The target was a bacterial protein of the VOC family. Its site centred on a largely hydrophobic stretch of β-strand, bordered by charged side chains from nearby helices, strands and loops.

Target sequence: MSFESKDTAAREGKGGGLQINPYLFFNGNCEAAFTYYAEILGGTIVAMLPHEGTPAAEQVPAEWLGKVLHAKLKIGDQFLMASDAPPGRFAPPQGFSVNINIESPQEAERIFEALAKDGKVTMPIGQTFWALRFGMLVDQFGTPWMINCQEAS

Starting antibody Fv: VH: QVHLEESGGGLVKPGGSLRLSCVASGFSFKHLVISWIRQAPGKGLEWLSYIFTVLPTPSNADSMKGRFTISRDNARSSLYLQVHSLRVEDTAVYYCARHSYDLSSSVWYPEHWGQGTLVTVSS VL: QSALTQPPSASGTPGQRVTISCSGSSSNLGNAYVHWYQQLPGTAPKLLIYSNNKRASGVPDRFSGSRSGTSASLAISGLRSEDEADYYCAATEEDEVRAVFGTGTKVTVL

Computed backbone of the complex, before any changes:
Amino acid sequence: MSFESKDTAAREGKGGGLQINPYLFFNGNCEAAFTYYAEILGGTIVAMLPHEGTPAAEQVPAEWLGKVLHAKLKIGDQFLMASDAPPGRFAPPQGFSVNINIESPQEAERIFEALAKDGKVTMPIGQTFWALRFGMLVDQFGTPWMINCQEAS
Amino acid sequence: QVHLEESGGGLVKPGGSLRLSCVASGFSFKHLVISWIRQAPGKGLEWLSYIFTVLPTPSNADSMKGRFTISRDNARSSLYLQVHSLRVEDTAVYYCARHSYDLSSSVWYPEHWGQGTLVTVSS
Amino acid sequence: QSALTQPPSASGTPGQRVTISCSGSSSNLGNAYVHWYQQLPGTAPKLLIYSNNKRASGVPDRFSGSRSGTSASLAISGLRSEDEADYYCAATEEDEVRAVFGTGTKVTVL
Repeated sequence: MSFESKDTAAREGKGGGLQINPYLFFNGNCEAAFTYYAEILGGTIVAMLPHEGTPAAEQVPAEWLGKVLHAKLKIGDQFLMASDAPPGRFAPPQGFSVNINIESPQEAERIFEALAKDGKVTMPIGQTFWALRFGMLVDQFGTPWMINCQEAS
Repeated sequence: QVHLEESGGGLVKPGGSLRLSCVASGFSFKHLVISWIRQAPGKGLEWLSYIFTVLPTPSNADSMKGRFTISRDNARSSLYLQVHSLRVEDTAVYYCARHSYDLSSSVWYPEHWGQGTLVTVSS
Repeated sequence: QSALTQPPSASGTPGQRVTISCSGSSSNLGNAYVHWYQQLPGTAPKLLIYSNNKRASGVPDRFSGSRSGTSASLAISGLRSEDEADYYCAATEEDEVRAVFGTGTKVTVL
């Protein structure tokens, strides 16, 4: 992947540093998922764009026009991004988890329980030899999460 | 074609209130960002407030806290600006504007504007 | 809050190039993109340029935008009588909707 902003010359003074942001794919329920994540994680949805009115509209059937082409969720200084994959292109996510690091055991348990609602717990949250709290789950939208709470320094 | 139409302007005495309306047509009312922007006679443009038509509006959406109340009626493809405690300096043409989002820069910008509705505050 | 600074006026004869500046500070332009609007008398603003240098649909290529530091510029090449209007810059930050407008420039075609 090429690291360079195409707008670097047009916007001087802006840092050109590398960023890595998770980009999630959903099967038609991106809006519901990101709305729920914003509530649980204390974030703000800064963009939620449908396919309709964009060139991508020509690539999807009519019932997909209202589905999410691009969504961006801000949590502190970090971002999650997502879209609803075009029909026939969705695959359930595998081989990774979105990891949440939290210093408060109470917050770790709250977030774990909220994300696990109507989902599948793959490792119950609890103390481990490396963490005050650790747990793994796949939420109701199919997103795999890890919750990791370690002592503040 | 994207079309926005403001209404509800008129002559109001200082201390009064008005409710301005913005009706959208020519595009889906879902997942829009719409601002109210005003222009006093012979003056420049001033951004007032915005709303997401579906999502919760972020806490920084109303810089004049308590004087402007923004709301929406998605079934009528409409949004409203309630202006409270009007002052002579609130005399202006009030525009609603639909923002577009540039994916490459991640910025919103006003693109489609209504023709405006004039509010005159005079005793 | 703080308006972006533009010259109050600019002029040229038909065929000339006119440039309009838009100046800010690190606090209002440091992390922002600049957009440009044309406003004919008695009408709503019309978008010309967005995200510093991208032309809006239907805008002739004789309009161009550029950005350097805390300044931006709109250039009008091949000036025509129909270009006589007020021009405003605006700034929006990444992931923010709030816009800060410039003070406006009246362009006169001589």

Every structure and outcome described here was computed, and none was measured. HC and LC denote the binder's heavy and light chains, each numbered sequentially rather than by an antibody scheme.

## Mutant 1: HC 31 and 108

HC His31→Tyr with HC Trp108→Asn made predicted binding far weaker. His31 had hydrogen-bonded to target Glu31 and lain against Met48 and Pro50. Trp108 had covered target Ala47 and Leu49 and hydrogen-bonded to the Val46 backbone. The mutant could not be placed reliably, so lost hydrophobic cover was only a possible cause. The starting Fv remained the working design.

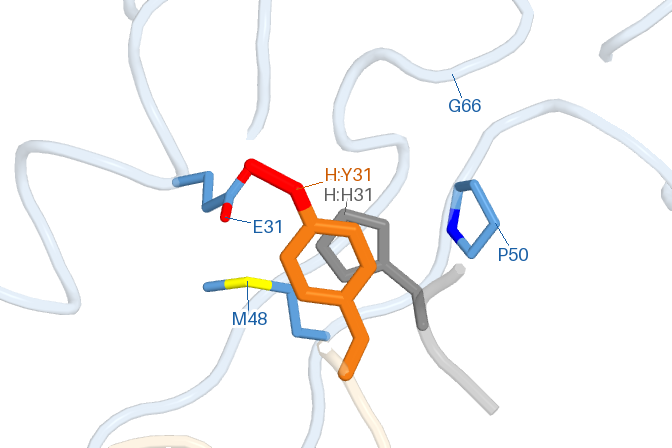
HC His31→Tyr near target Glu31, Met48 and Pro50, with the old side chain gray, the new one orange and target residues blue. Only one of the repeated predictions is pictured each time, with dashes for its possible hydrogen bonds; some don't hold up in repeat predictions, and the text doesn't count them.

## Mutant 2: HC 101, LC 95

With HC Tyr101→Arg and LC Asp95→Leu, the Fv was far less likely to bind, by the model. Tyr101 had rested on target Ala47 and Leu49, and Asp95 had formed a salt bridge with target Lys72. No dependable pose emerged, but adding charge at a nonpolar patch and removing it beside a lysine could both have hurt.

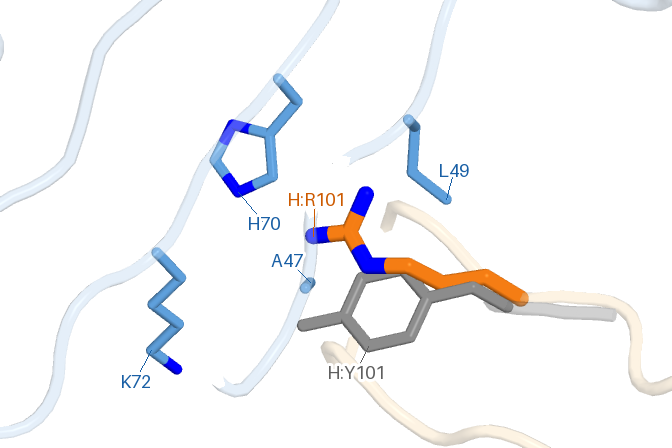
HC Tyr101→Arg, overlaid on the earlier pose, near target Ala47 and Leu49.

## Mutant 3: HC 103, LC 30 and 33

HC Leu103→Phe, LC Gly30→Val and LC Tyr33→Gly were together far inferior by the score. Leu103 had fitted against target Leu49 and His70, Tyr33 had met target Arg11, and Gly30 had no stable partner. The new pose was too uncertain to explain the loss.

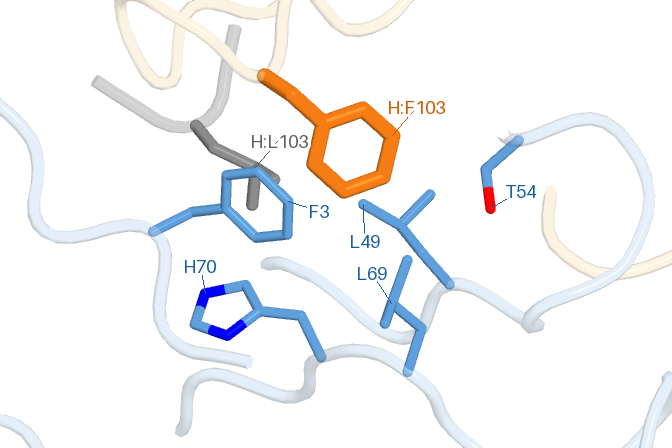
HC Leu103→Phe near target Leu49 and His70.

## Mutant 4: LC 32 and 94

LC Ala32→Ser plus LC Glu94→Ser weakened predicted binding. Glu94's salt bridges to target Lys14 and Lys72 disappeared. In the shifted pose, Ser32 grazed target Gly13 and LC Tyr33 reached target Lys14, apparently too little to replace the charge pairs.

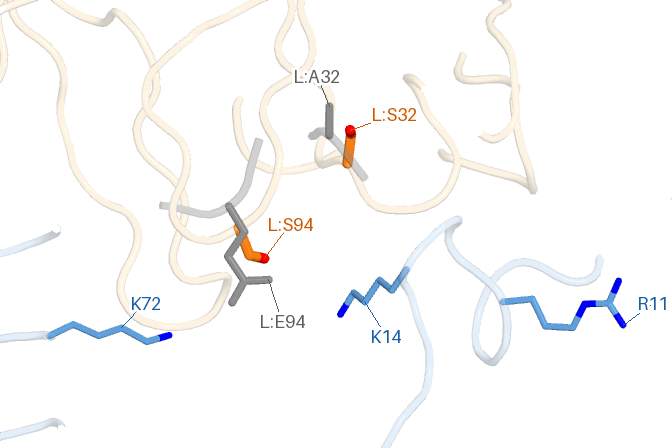
LC Glu94→Ser and Ala32→Ser with target Arg11, Lys14 and Lys72.

## Mutant 5: HC 101 and 106, LC 32

The mutant carrying HC Tyr101→Phe, HC Ser106→Asp and LC Ala32→Ser was predicted to bind worse. Phe101 stayed on target Ala47 and Leu49, position 106 exchanged a hydrogen bond to target Lys72 for a salt bridge, and Ser32 brushed target Gly13. The pose moved, but these contacts did not explain the decline.

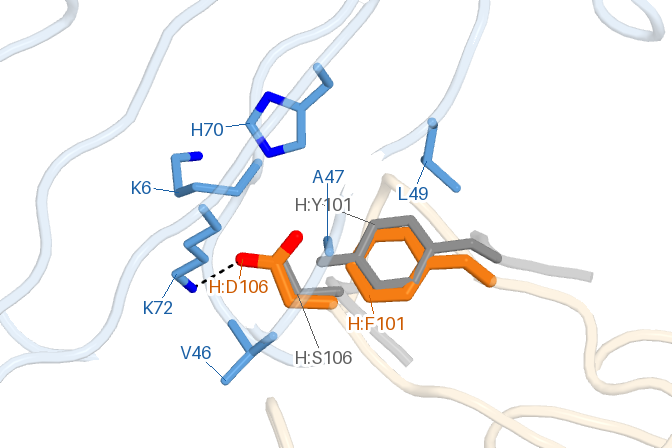
HC Tyr101→Phe and Ser106→Asp with target Ala47, Leu49 and Lys72.

## Mutant 6: HC 101, 104 and 106

After HC Tyr101→Trp, Ser104→Glu and Ser106→Arg, predicted binding was much weaker. Ser104 had made no lasting contact, whereas Ser106 had hydrogen-bonded to target Lys72. Arginine may have repelled that lysine, or tryptophan crowded target Ala47 and Leu49, though there was no trustworthy pose to check.

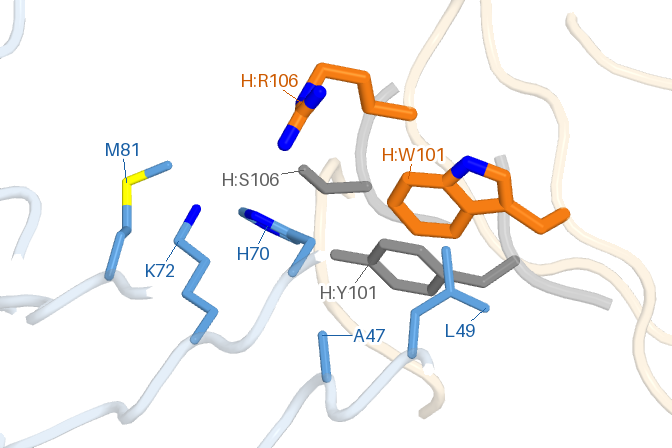
HC Tyr101→Trp and Ser106→Arg with target Ala47, Leu49 and Lys72.

## Mutant 7: HC 27 and 31, LC 31

HC Phe27→His, HC His31→Tyr and LC Asn31→Ser strengthened predicted binding, and this mutant became the working design. Unlike Phe27, His27 engaged target Glu52, through packing and a hydrogen bond. Tyr31 kept histidine's contacts and reached target Val68, while LC Ser31 remained peripheral.

As the pose adjusted, HC Lys30 formed a salt bridge with target Glu31 and HC Phe52 met target Ile45 and Ala47, although HC Leu55 left target Met48. Broader HC contact plausibly helped, but no single replacement could be credited.

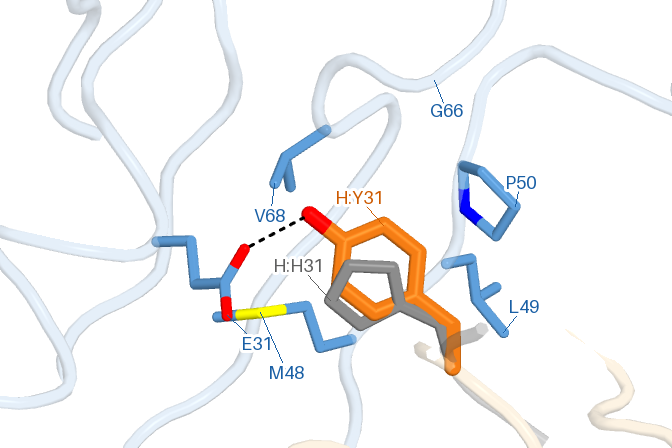
HC His31→Tyr with target Glu31, Met48, Pro50 and Val68.

## Mutant 8: LC 32, 54 and 94

Adding LC Ala32→Ser, Lys54→Asn and Glu94→Ser to the new working design gave an inferior mutant by the score. Positions 32 and 54 had no stable contacts before or after. As in mutant 4, Ser94 gave up the salt bridge to target Lys72, suggesting that the acid mattered.

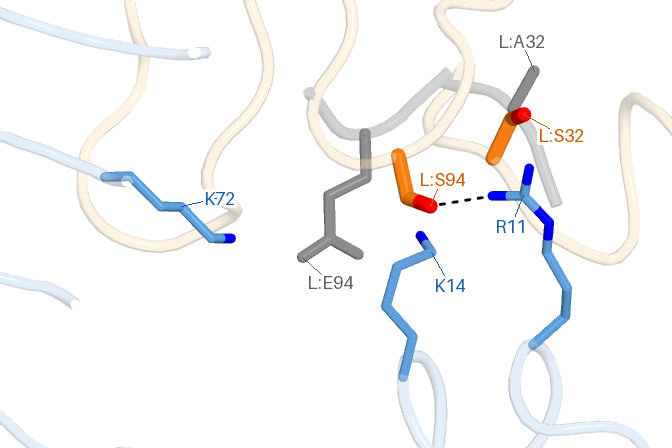
LC Glu94→Ser and Ala32→Ser near target Arg11, Lys14 and Lys72.

## Mutant 9: HC 52, LC 30

HC Phe52→Ile and LC Gly30→Thr left the Fv less likely to bind, by the model. Phe52 had spanned target Ile45, Ala47 and Met48, whereas isoleucine only skimmed Ile45. Thr30 lost glycine's faint contact with target Arg11. The shifted pose added a hydrogen bond from HC Tyr31 to the target Gly66 backbone and a salt bridge from LC Glu94 to target Lys14, so the contacts gave no clear explanation.

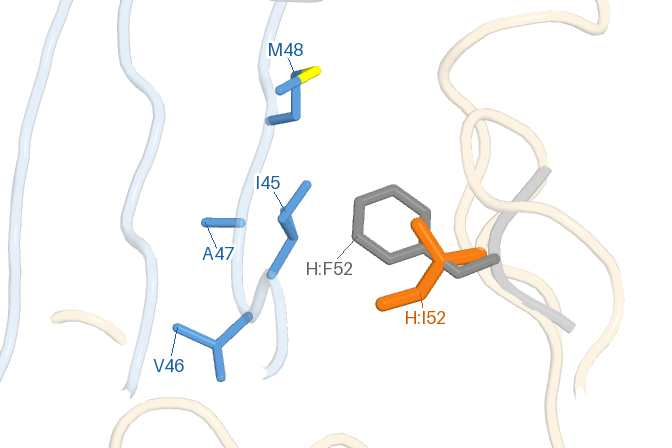
HC Phe52→Ile with target Ile45, Ala47 and Met48.

## Mutant 10: HC 101, LC 30

With HC Tyr101→Leu and LC Gly30→Pro, predicted binding was weaker. Tyrosine's packing on target Ala47 and Leu49 gave way to glancing contact with Ala47 and His70, and Pro30 only brushed target Gly13 and Lys14. Leucine, though hydrophobic, perhaps lacked the ring's reach and flat face.

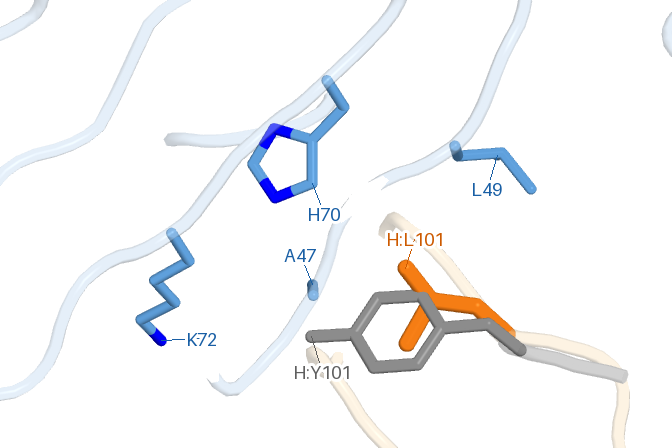
HC Tyr101→Leu with target Ala47, Leu49 and His70.

## Mutant 11: HC 31, LC 32

HC Tyr31→Asn with LC Ala32→Gln was predicted to bind far worse. Ala32 had no steady partner, while Tyr31 had covered target Glu31, Met48, Pro50 and Val68. A small amide probably could not fill that space, although the mutant's placement was unreliable.

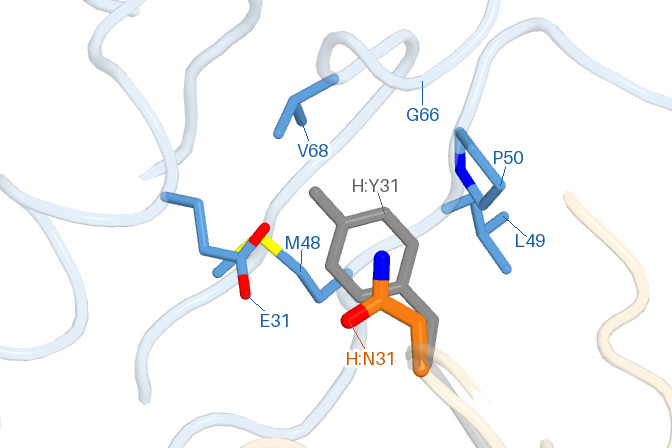
HC Tyr31→Asn with target Glu31, Met48, Pro50 and Val68.

## Mutant 12: HC 31 and 52

HC Tyr31→Phe plus HC Phe52→Thr was superior by the score, and both entered the working design. Phe31 lost the hydrogen bond to target Glu31 and the contact with Val68, but still lay against Glu31, Met48 and Pro50. Thr52 made no lasting contact.

In the new pose, the HC Ser28 backbone hydrogen-bonded to target Glu52, and HC Val54 moved from target Glu31 onto Thr35 and Ile45. Since both replaced residues lost contacts, the gain may have come from their neighbours settling differently.

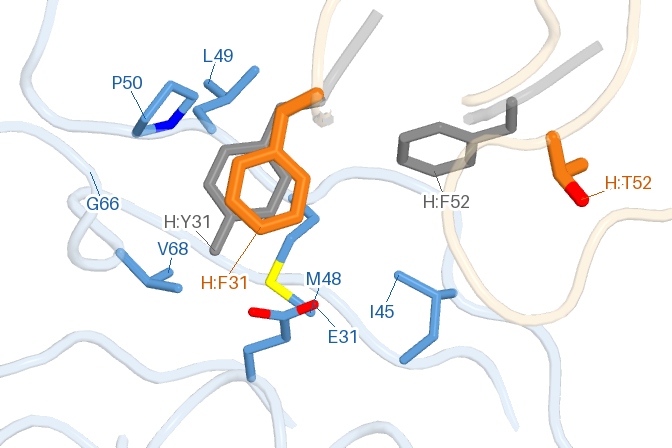
HC Tyr31→Phe and Phe52→Thr with target Glu31, Ile45, Met48 and Pro50.

## Mutant 13: HC 101, LC 33

HC Tyr101→Phe and LC Tyr33→Trp left predicted binding about the same and were not kept. Phe101 held target Ala47 and Leu49 and added His70, suggesting that the hydroxyl was dispensable. Position 33 traded faint contact with target Ser5 and Asp7 for packing against Lys6.

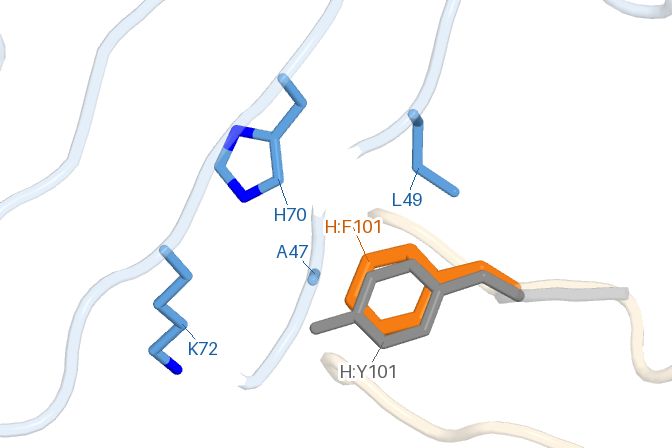
HC Tyr101→Phe with target Ala47, Leu49 and His70.

## Mutant 14: HC 31, LC 31 and 33

HC Phe31→Ser, LC Ser31→Arg and LC Tyr33→Phe made the Fv less likely to bind, by the model. HC Ser31 retained only target Pro50, and the HC Ser28 bond to target Glu52 was lost. On the LC, Arg31 grazed target Gly13, Phe33 met target Gly13 and Lys14, and the Gly69 backbone bonded to target Glu12. These gains apparently did not offset the missing HC ring.

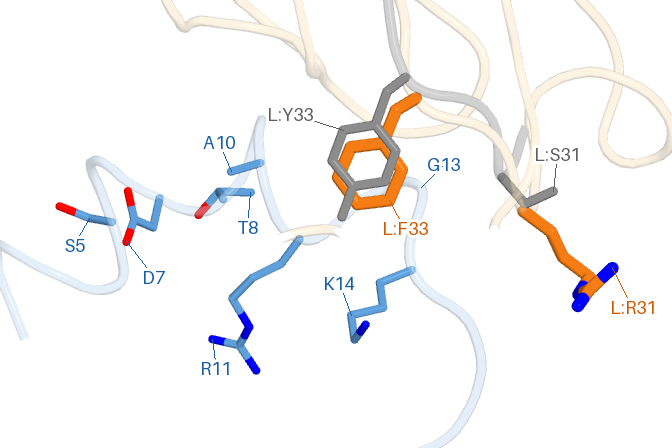
LC Tyr33→Phe and Ser31→Arg with target Ser5, Asp7, Gly13 and Lys14.

## Mutant 15: HC 30 and 101

HC Lys30→Arg with HC Tyr101→Asp was far inferior by the score. Arg30 preserved the salt bridge to target Glu31. Asp101 kept target Leu49 but lost Ala47, and the shifted pose broke the HC Ser28 bond to target Glu52. A carboxylate against nonpolar side chains was the likelier problem, since it sheds water without gaining a partner.

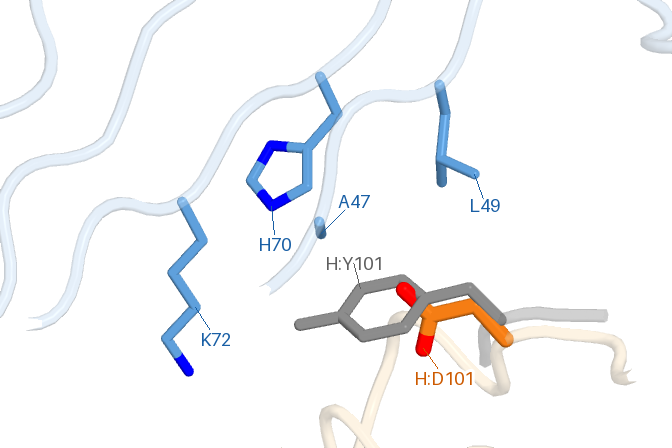
HC Tyr101→Asp with target Ala47 and Leu49.

## Mutant 16: HC 108, LC 31

Following HC Trp108→Asn and LC Ser31→Arg, predicted binding was far weaker. Asn108 kept the hydrogen bond to the target Val46 backbone but no longer covered Ala47 and Leu49. HC His27 and Ser28 lost target Glu52, and LC Glu94 lost target Lys72. New contacts of LC Arg31, Asp95 and Glu96 with target Lys14, Phe79 and Lys74, respectively, did not compensate. Together with mutant 1, this suggested that tryptophan's broad ring mattered beyond its hydrogen bond.

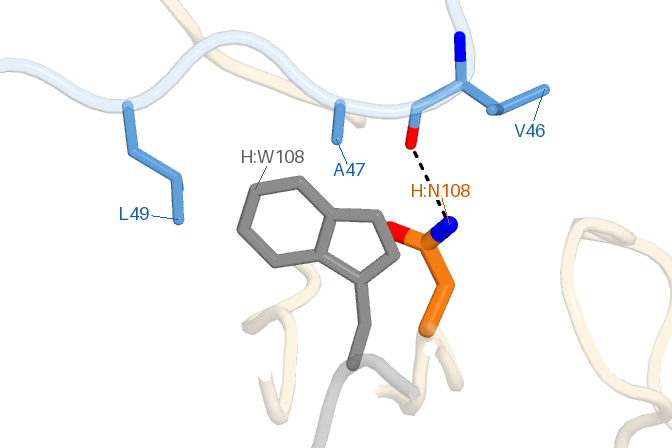
HC Trp108→Asn with target Val46, Ala47 and Leu49.

## The resulting design

Mutant 12 was the best overall and was predicted to bind far better than the start. It carried HC Phe27→His, His31→Phe and Phe52→Thr, with LC Asn31→Ser.

Final sequence: VH: QVHLEESGGGLVKPGGSLRLSCVASGHSFKFLVISWIRQAPGKGLEWLSYITTVLPTPSNADSMKGRFTISRDNARSSLYLQVHSLRVEDTAVYYCARHSYDLSSSVWYPEHWGQGTLVTVSS VL: QSALTQPPSASGTPGQRVTISCSGSSSNLGSAYVHWYQQLPGTAPKLLIYSNNKRASGVPDRFSGSRSGTSASLAISGLRSEDEADYYCAATEEDEVRAVFGTGTKVTVL

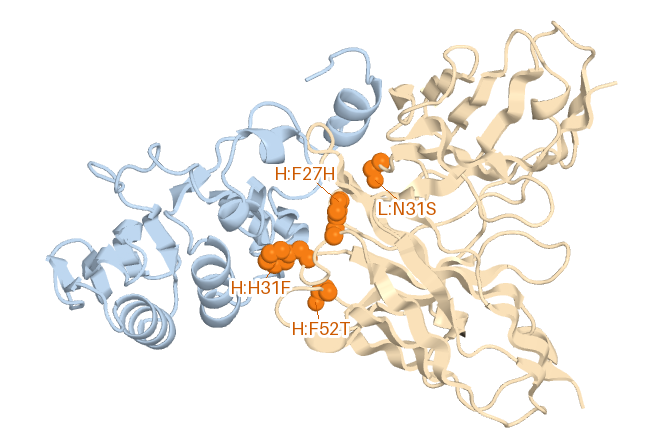
The final complex, with the target pale blue, the binder pale orange and side chains that differ from the start as orange spheres.

## What the predictions favored

The predictions favored hydrophobic cover over target Ala47 and Leu49, supplied by HC Trp108, HC Leu103 and tyrosine, or possibly phenylalanine, at HC 101. They also favored a ring at HC 31 against target Met48 and Pro50, with HC Val54 on target Ile45 and HC Leu55 on the adjacent helix.

Around this core, the preferred design supplied polar partners: HC Lys30 for target Glu31, HC His27 and the Ser28 backbone for target Glu52, and LC Asn52 and Arg67 for target Asp7. HC Ser106 and the acidic LC Glu94 and Asp95 surrounded target Lys72.

The predictions disfavored small polar residues at HC 31 or 108, charged, aliphatic or bulkier residues at HC 101, charge at HC 106, and removal of the acids at LC 94 and 95. Because every mutant combined replacements, these preferences remained inferences.